Shaping a minibinder against a Paenibacillus copper amine oxidase-like domain

An exposed β-strand poses a chemical problem for a binder. Its backbone offers hydrogen bonds only to a partner in the right register, and here the surrounding surface mixes nonpolar side chains with charges of both signs. The target is a copper amine oxidase-like N-terminal domain-containing protein from Paenibacillus, possibly just one domain of it, and the binder has 68 residues. All structures and outcomes here are computed by modelling, with nothing measured at the bench.

Target sequence: MGNILCKIMLVSALFFCFSQEAFTGKLSAESIAPSIQFLKINNYYVLFTTPKAPYIDKNNRFMVPLRSINDLLGGHTTYDPTSKTATIQFGTHQIKFKMDSTEIVTDSNTSVMDTVPVLYKNSMFVPLGILTTQLNIHQEWDQQNKLYSLSGKELMKTPMMENVEDLDRVPVDNENAFNLSSYKLSIEREKIHLTITAKNITGKKLDEGIEDLNTTFIFNNSTVTENRNRKRPSIDKDETVIRSKDIPYPGTIENKKIIRGELEYILFEGRTLKW

Starting binder: MYVYPYRIKNRDGKLYYNFYVEKDDKRYTFVFDEDGKPQYAYDYDNGDEVDVDDFDFDYFWTRYRDED

The two are predicted to dock like this:
């Protein structure tokens, strides 16, 4: 009985607790369950969001940190501590969420969600499906792959993502060549440990040099990618591959002083390169 | 010696090539601009500048080429 549960309870991102002090010193980490659900915005899998990765709650709701998700989408978020109300702006829409309330106010219209916002490390978490429905964002659920996908050319149009794209200057052939099967993330002693498990879904063998299992780490003060001139072994049709990396926690130099920023996002792309 | 190459784009919008290095129980970071010119070398743990005479920069760039 207990052994079945232990085999499958490895999900790194959903049970992390982060703080600025944890990034510079010590961090508690936890591996997580096979019932994990994945978030994809356009071609980006979102593996981490500050202060905690998206997770499934006890009522099977996909909960996301409101500010960091809305910022990633290209919106703006403010919070009034007196009324305990978060106001988000995205495109032409304004949405208000209030702590301890099921009420949502969208552009002056009131509706009701089936839960209350959850507070964690001074960050409000809300159901993603409610947020995206109120913002009229195209969304799809893939039950087989446990994948929640958001799509739209207007999404992620931010200065932050411009930096990601400037770093990411490769000739891409297929932006959706891999399904994410699982990942494990832990941050210890100023290192980030990430393991990606992904399946080739192109329907064909990928020759040597073609795969692009690309990960980007976004901090409040910098954007980091690993060395792209790595070995790229061939990947058979329908093959699932595992890629592990240990990333030293980066720092920037400002006025002859090392500044280590707060990790805000980890984005993954399962792509193929054009030859 | 262990060398981990990575690319970083700072808040100033500039691209850098960094090399995290572990040698003799010490940790370092070497910073090069987008043209490959050395910019800074520091102790990873405390940020003090490091005397680069003990390090072979050409070796770092071999690790960048993913040939290990």
């Amino acid at each position: 009985m207990g052994n079945i549960l232990c085999k499958i309870m490895l999900v790194s991102a959903l049970f992390f607790c982060f703080s600025q002090e944890a990034f510079t010193g010590k961090l508690s980490a936890e591996s997580i369950a096979p019932s994990i659900q994945f978030l994809k915005i356009n071609n980006y899998y979102v593996l981490f969001t500050t202060p905690k990765a998206p997770y499934i709650d006890k009522n099977n709701r996909f909960m996301v940190p409101l500010r960091s998700i809305n910022d990633l989408l290209g919106g703006h978020t403010t919070y009034d501590p007196t009324s305990k109300t978060a106001t988000i702006q995205f495109g032409t829409h304004q949405i208000k969420f209030k702590m301890d309330s099921t009420e949502i106010v969208t552009d002056s219209n009131t509706s009701v969600m089936d839960t209350v916002p959850v507070l964690y490390k001074n960050s409000m978490f809300v159901p993603l499906g409610i947020l995206t429905t109120q913002l009229n964002i195209h969304q799809e659920w893939d039950q087989q792959n446990k994948l929640y996908s958001l799509s739209g050319k207007e999404l992620m149009k931010t200065p932050m993502m411009e930096n990601v794209e400037d770093l990411d200057r490769v000739p891409v052939d297929n932006e959706n060549a891999f399904n994410l099967s699982s990942y494990k993330l832990s941050i210890e002693r100023e290192k980030i440990h990430l393991t990606i498990t992904a399946k080739n879904i192109t329907g064909k063998k990928l020759d040597e040099g073609i795969e692009d299992l690309n990960t980007t780490f976004i901090f409040n003060n910098s954007t980091v990618t690993e060395n792209r001139n790595r070995k790229r072994p061939s990947i058979d049709k329908d093959e699932t591959v595992i890629r592990s990396k240990d990333i030293p926690y980066p720092g920037t130099i400002e006025n002859k002083k090392i500044i280590r920023g707060e990790l805000e996002y980890i984005l993954f792309e399962g792509r193929t390169l054009k030859w | 010696m262990y060398v981990y190459p990575y690319r970083i784009k700072n808040r100033d919008g500039k691209l850098y090539y960094n090399f995290y290095v572990e040698k003799d129980d010490k940790r370092y970071t070497f910073v090069f601009d987008e043209d490959g010119k050395p910019q800074y070398a520091y102790d990873y743990d405390n940020g003090d500048e490091v005397d680069v005479d003990d390090f072979d920069f050409d070796y770092f760039w071999t690790r960048y080429r993913d040939e290990d």

At the start, the binder's first strand pairs through Arg7, Lys9 and the following loop residue Arg11 with the backbone of target Thr225, Thr223 and Asn221. Binder Tyr4, Tyr6 and Tyr20 cover the target's Ile247–Pro250 stretch, while Tyr40 and Tyr42 lie against target Ile253. Each trial mutates the best design so far and is compared with it.

The first trial, Gly47→Leu, is predicted to improve binding. Glycine in this binder loop only grazes target Ile258, whereas leucine rests against both Ile258 and Arg260. The added hydrocarbon probably covers nonpolar surface that glycine leaves open. This becomes the best design so far, and Leu47 is carried forward.

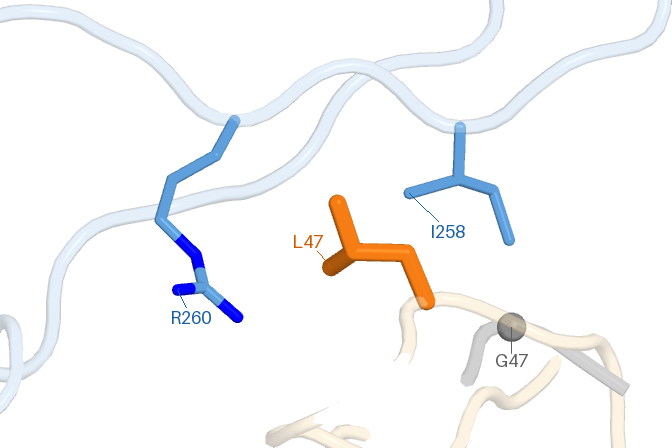
Gly47→Leu beside target Ile258 and Arg260, with the old side chain in gray, the new one in orange and target residues in blue. Dashes in these pictures mark polar contacts in a single prediction; the text goes by what most predictions agree on, which may be fewer bonds.

Pro5→Ser is expected to hurt badly. Proline, in the binder's first strand, sits against target Asn227. Serine makes a backbone hydrogen bond to that residue instead, but the binder shifts, and its Tyr20 and Tyr44 lose their contacts with target Lys191 and Arg260, respectively. Proline's rigid ring may help set the strand's position, so it stays.

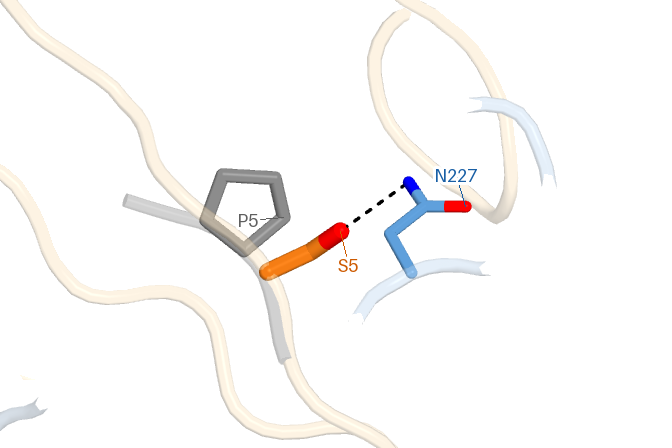
Pro5→Ser beside target Asn227.

With Glu49→Val, predicted affinity drops sharply. The loop glutamate hardly reaches target Ile258, while valine settles against target Ile253, a seemingly sensible nonpolar match. Binder Tyr44 gains packing on target Arg260 but loses its hydrogen bond to the backbone of target Glu190. These changes do not readily explain so large a drop. Glu49 is kept.

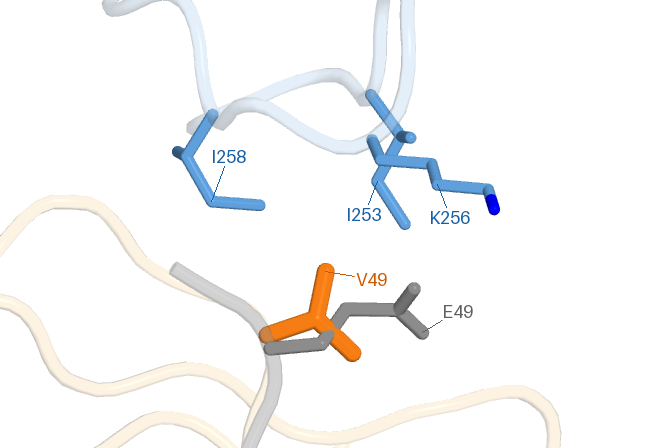
Glu49→Val with target Ile253, Lys256 and Ile258.

Lys9→Ser is predicted to be very harmful. Besides pairing with the target strand, lysine lies along Asn163, Asp166 and Leu167 of a target helix and forms a salt bridge with Asp166. The serine variant cannot be placed reliably on the target. Serine is presumably too short to cover the helix, and the mutation is dropped.

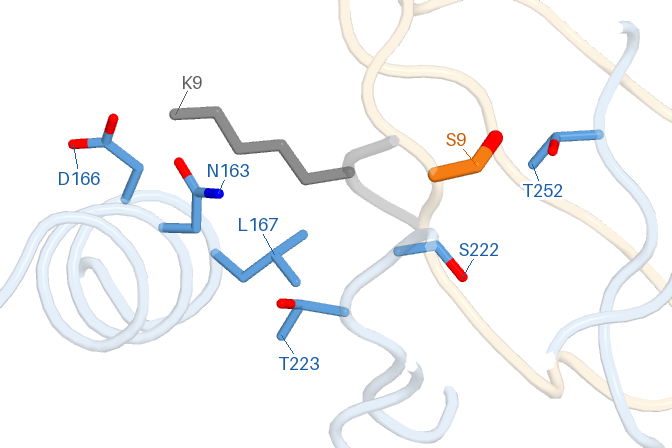
Lys9→Ser, laid onto the earlier design's pose, with target Asn163, Asp166, Leu167 and Thr223.

Leu47→Val is far inferior by the score. Valine forms a backbone hydrogen bond with target Ile258 but gives up leucine's packing against Ile258 and Arg260. Being nonpolar is evidently not enough: a shorter side chain that branches next to the backbone seems unable to cover the same patch. Leu47 remains.

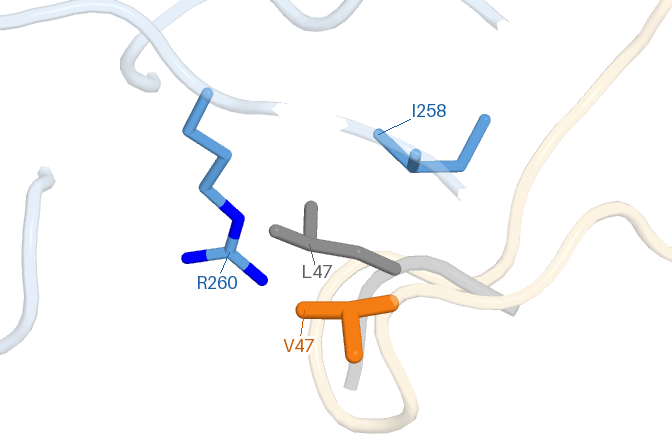
Leu47→Val, with the old binder laid onto the new pose, beside target Ile258 and Arg260.

Tyr40→Phe, in the binder's fourth strand, is expected to reduce affinity. Both rings lie against target Ile253 and Ile258, and the contact that disappears is a distant one, between binder Arg7 and target Leu167. The cause is unclear, although in several other models Tyr40 hydrogen-bonds to the backbone of target Gly251, which hints at a use for its hydroxyl. Tyrosine is retained.

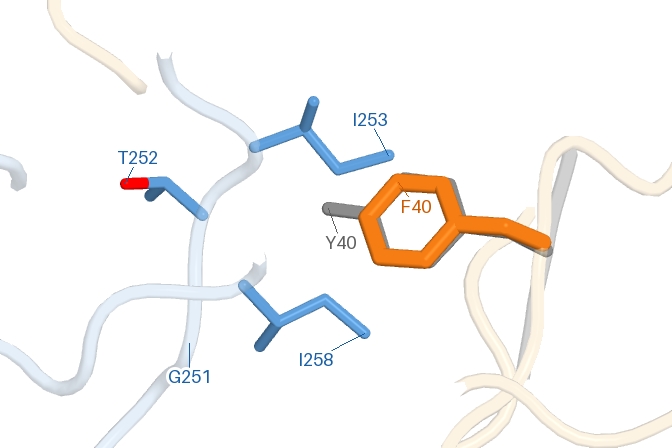
Tyr40→Phe with target Gly251, Ile253 and Ile258.

The combination Pro5→Thr/Arg7→Thr/Leu47→Phe is predicted to impair binding severely. Thr5 only brushes target Asn227, and Thr7 keeps the backbone pairing with target Thr225 but loses arginine's contact with Leu167. Phe47 leaves target Ile258 and Arg260 and just skims Glu190, and the whole binder moves. Packing is lost at every mutated position, so no single change can be blamed, and none is kept.

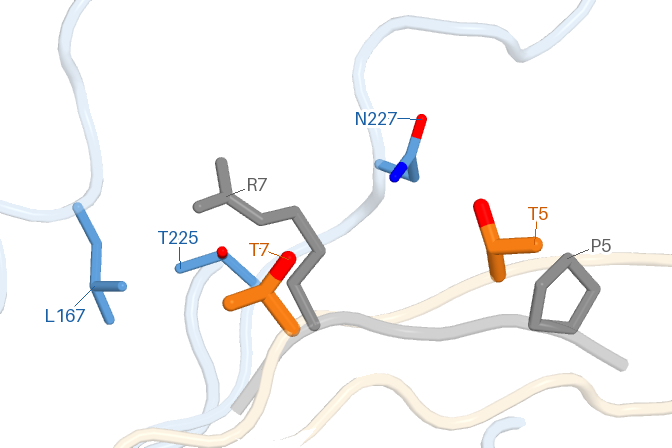
Arg7→Thr and Pro5→Thr with target Leu167, Thr225 and Asn227.

Tyr20→Arg/Tyr40→Phe/Arg65→Tyr is also expected to hurt greatly. Beforehand, binder Tyr20 lies against target Lys191 and Pro248, Tyr40 covers Ile253 and Ile258, and Arg65 in the binder's helix scarcely meets target Asn229. Afterwards there is no dependable binding arrangement to inspect. Arginine might be repelled by Lys191, and Phe40 is unfavorable alone, but their shares cannot be separated. The set is discarded.

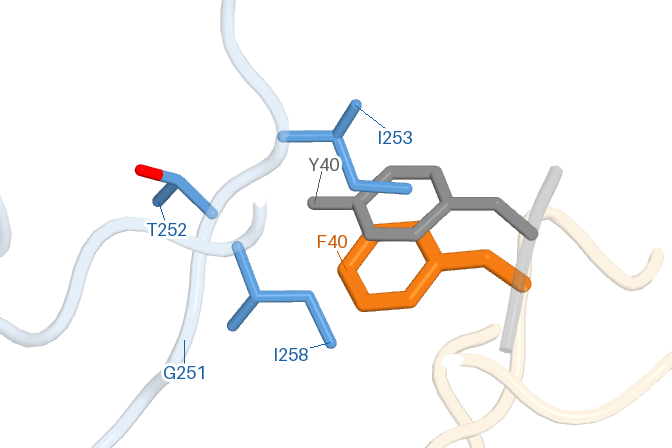
Tyr40→Phe with target Gly251, Ile253 and Ile258.

Arg7→Pro/Arg11→Lys/Glu22→Asp is inferior by the score. Pro7 stays paired with target Thr225 and leans on it, but no longer reaches Leu167. Lys11 holds on to target Asn221 while losing arginine's hydrogen bond to the Asn220 backbone. In the binder's second strand, the shorter Asp22 fails to keep glutamate's salt bridge with target Lys191, and the binder shifts. Preserving a charge need not preserve its reach, though any of these mutations could be responsible. None goes forward.

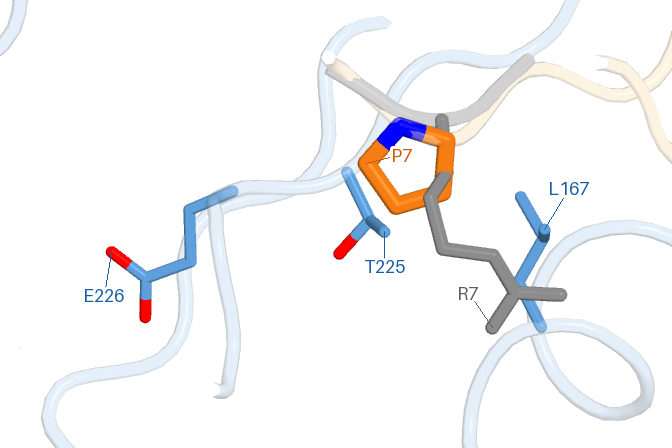
Arg7→Pro with target Leu167, Thr225 and Glu226.

Arg11→Tyr/Tyr42→Phe/Leu47→Thr is predicted to impair binding. Tyr11 spreads over target Asn220 to Ser222 and hydrogen-bonds to the Phe219 backbone, but gives up the pairing with Asn221. Phe42 exchanges tyrosine's hydrogen bond to target Gly251 for wider packing around Ile253, Lys256 and Lys257. Thr47 hydrogen-bonds to target Lys257 and Ile258 but leaves Arg260. The new contacts apparently do not repay those lost, and the set is rejected.

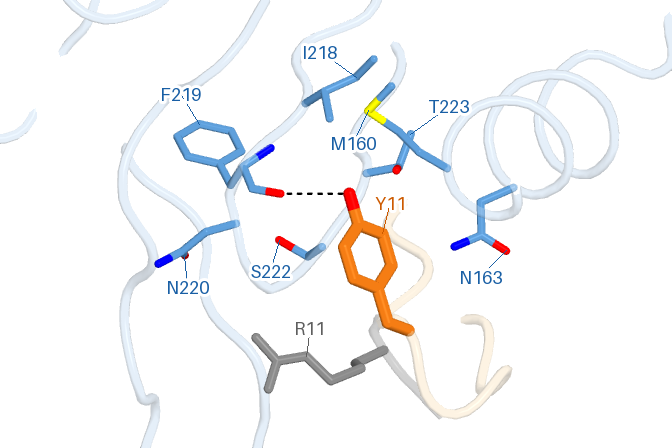
Arg11→Tyr with target Phe219, Asn220 and Ser222.

Lys9→Ile is predicted to be harmless, with no clear gain. The salt bridge to target Asp166 disappears, but isoleucine lies against Asn163, Val164 and Leu167 and stays paired with Thr223. Taken with the serine result, this suggests that position 9 needs enough hydrocarbon to cover the target helix more than it needs a charge. The best design so far keeps lysine.

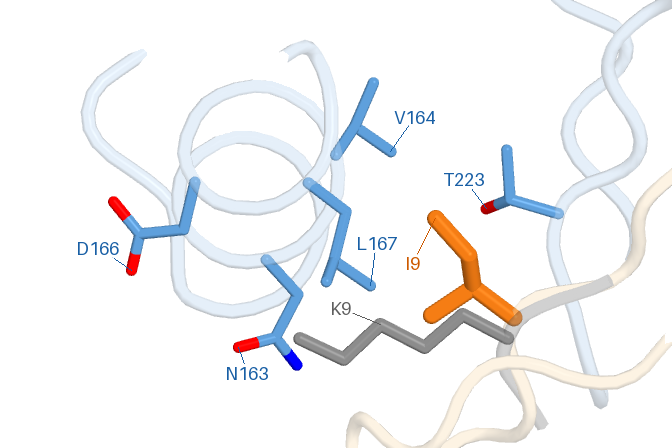
Lys9→Ile with target Asn163, Val164, Asp166, Leu167 and Thr223.

Tyr20→Gln is expected to reduce affinity. Tyrosine, in the binder's second strand, spans target Lys191 and Pro248, while glutamine reaches only Pro248. Binder Tyr4 also loses its contact with that proline. A broad aromatic face probably fits between a lysine chain and a proline ring better than a flexible polar side chain does, so Tyr20 stays.

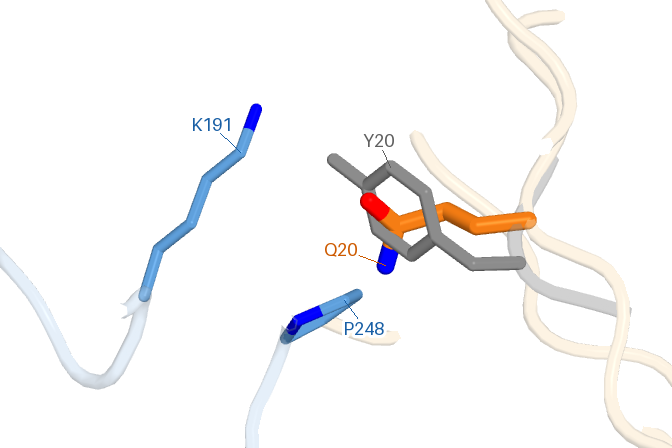
Tyr20→Gln with target Lys191 and Pro248.

Tyr6→Phe/Arg7→Glu/Leu15→Tyr leaves predicted binding about the same. Phe6 covers target Val224 and Pro248 just as tyrosine does. Glu7 keeps the pairing with target Thr225 and trades contact with Leu167 for a salt bridge to Arg228. Tyr15, in the second strand, maintains leucine's contact with Leu167 and adds a hydrogen bond to Arg228. Gains and losses may cancel, or each change may matter little. The set is not adopted.

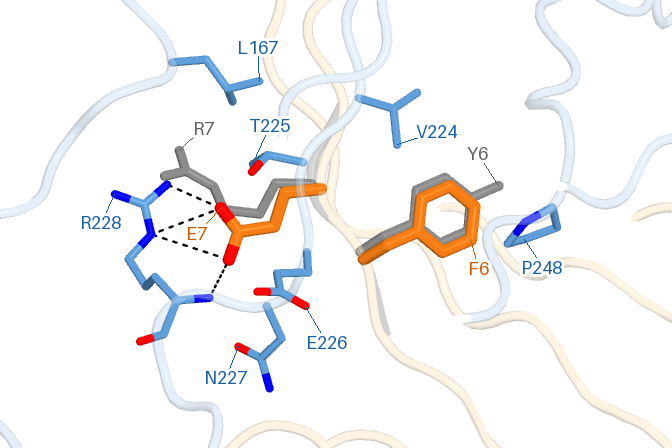
Arg7→Glu and Tyr6→Phe with target Leu167, Val224, Thr225, Arg228 and Pro248.

For Pro5→Asp, the prediction is a large loss of affinity. Proline rests on target Asn227, but with aspartate the model finds no reliable placement for the binder. As with serine, losing the ring's shape and backbone restraint is a plausible cause, and the added charge may compound it. Pro5 is kept.

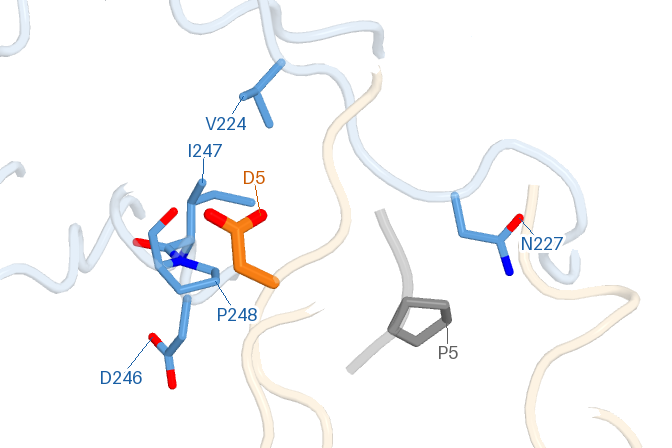
Pro5→Asp, laid onto the earlier design's pose, with target Val224, Asn227, Asp246 and Pro248.

Ile8→Phe/Tyr40→Leu/Tyr64→Ser is expected to hurt considerably. Isoleucine nestles among target Ser222, Val224 and Pro250, whereas the larger Phe8 touches only Val224, perhaps because it fits poorly. Leu40 still covers target Ile253 and Ile258, but nearby binder Tyr42 loses its hold on Gly251. Ser64, in the binder's helix, keeps a backbone hydrogen bond to target Asn227 without tyrosine's packing. The blame cannot be apportioned, and the set is dropped.

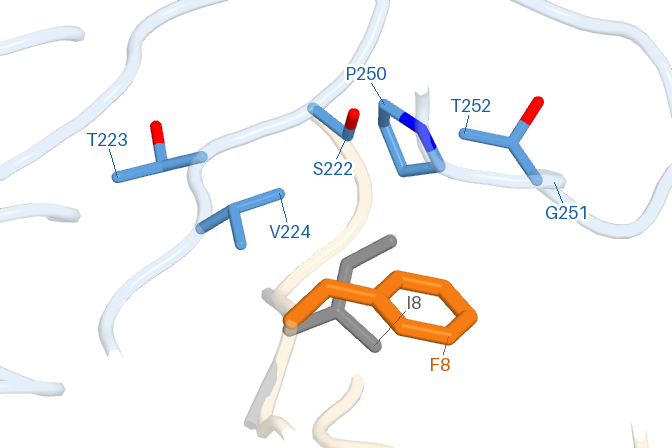
Ile8→Phe with target Ser222, Val224 and Pro250.

Tyr4→Leu/Ile8→Val/Glu67→Asn is expected to enhance affinity. Leu4 stays on target Pro248 and touches Asp246 in place of Ile247. Val8 keeps target Val224 and Pro250 while releasing Ser222. Near the binder's end, Asn67 replaces glutamate's packing on target Arg230 with glancing contacts along that loop. Binder Arg7 gains a hydrogen bond to target Thr225, and binder Arg27 gains one to the Arg189 backbone. Smaller side chains may let the first strand settle more closely, but no mutation can be credited alone. All are carried forward.

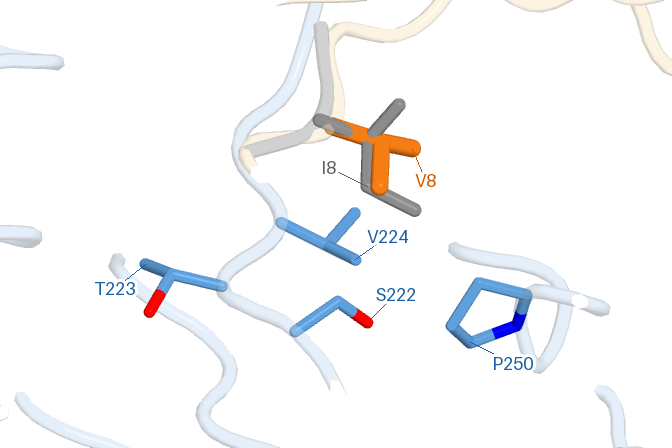
Ile8→Val with target Ser222, Val224 and Pro250.

The best design overall carries Tyr4→Leu/Ile8→Val/Gly47→Leu/Glu67→Asn. It is far superior to the start by the score, and its interface is predicted with confidence.

Final binder: MYVLPYRVKNRDGKLYYNFYVEKDDKRYTFVFDEDGKPQYAYDYDNLDEVDVDDFDFDYFWTRYRDND

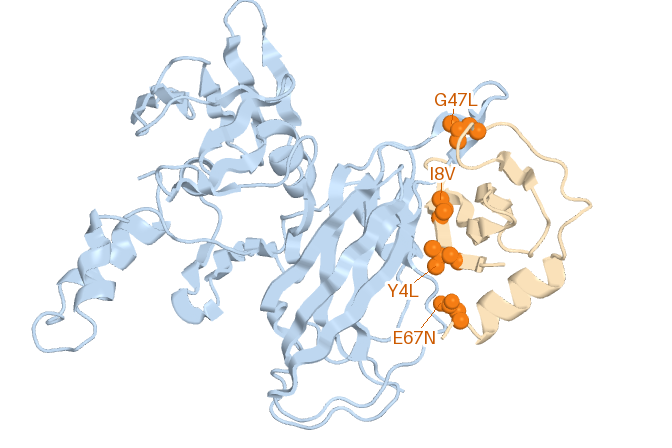
The final complex, with the target in pale blue, the binder in pale orange and side chains that differ from the start as orange spheres.

Against this target, the predictions favor a binder strand paired with target Asn221, Thr223 and Thr225, with proline at position 5 and a long or bulky hydrocarbon portion, as in lysine or isoleucine, at position 9. Target Val224, Pro248 and Pro250 appear suited by leucine at binder position 4, an aromatic ring at 6 and a compact aliphatic residue at 8, though these were varied only in combination. Binder Tyr20 and Glu22 serve target Lys191, Tyr40 and Tyr42 meet the Gly251–Ile258 region, Tyr44 hydrogen-bonds to the Glu190 and Tyr249 backbone, and Leu47 covers Ile258 and Arg260.

The predictions argue against replacing binder Pro5, shortening position 9 to serine, removing the ring at 20 or the hydroxyl at 40, and placing valine at 47 or 49. They also caution against giving up well-fitted packing for a new hydrogen bond.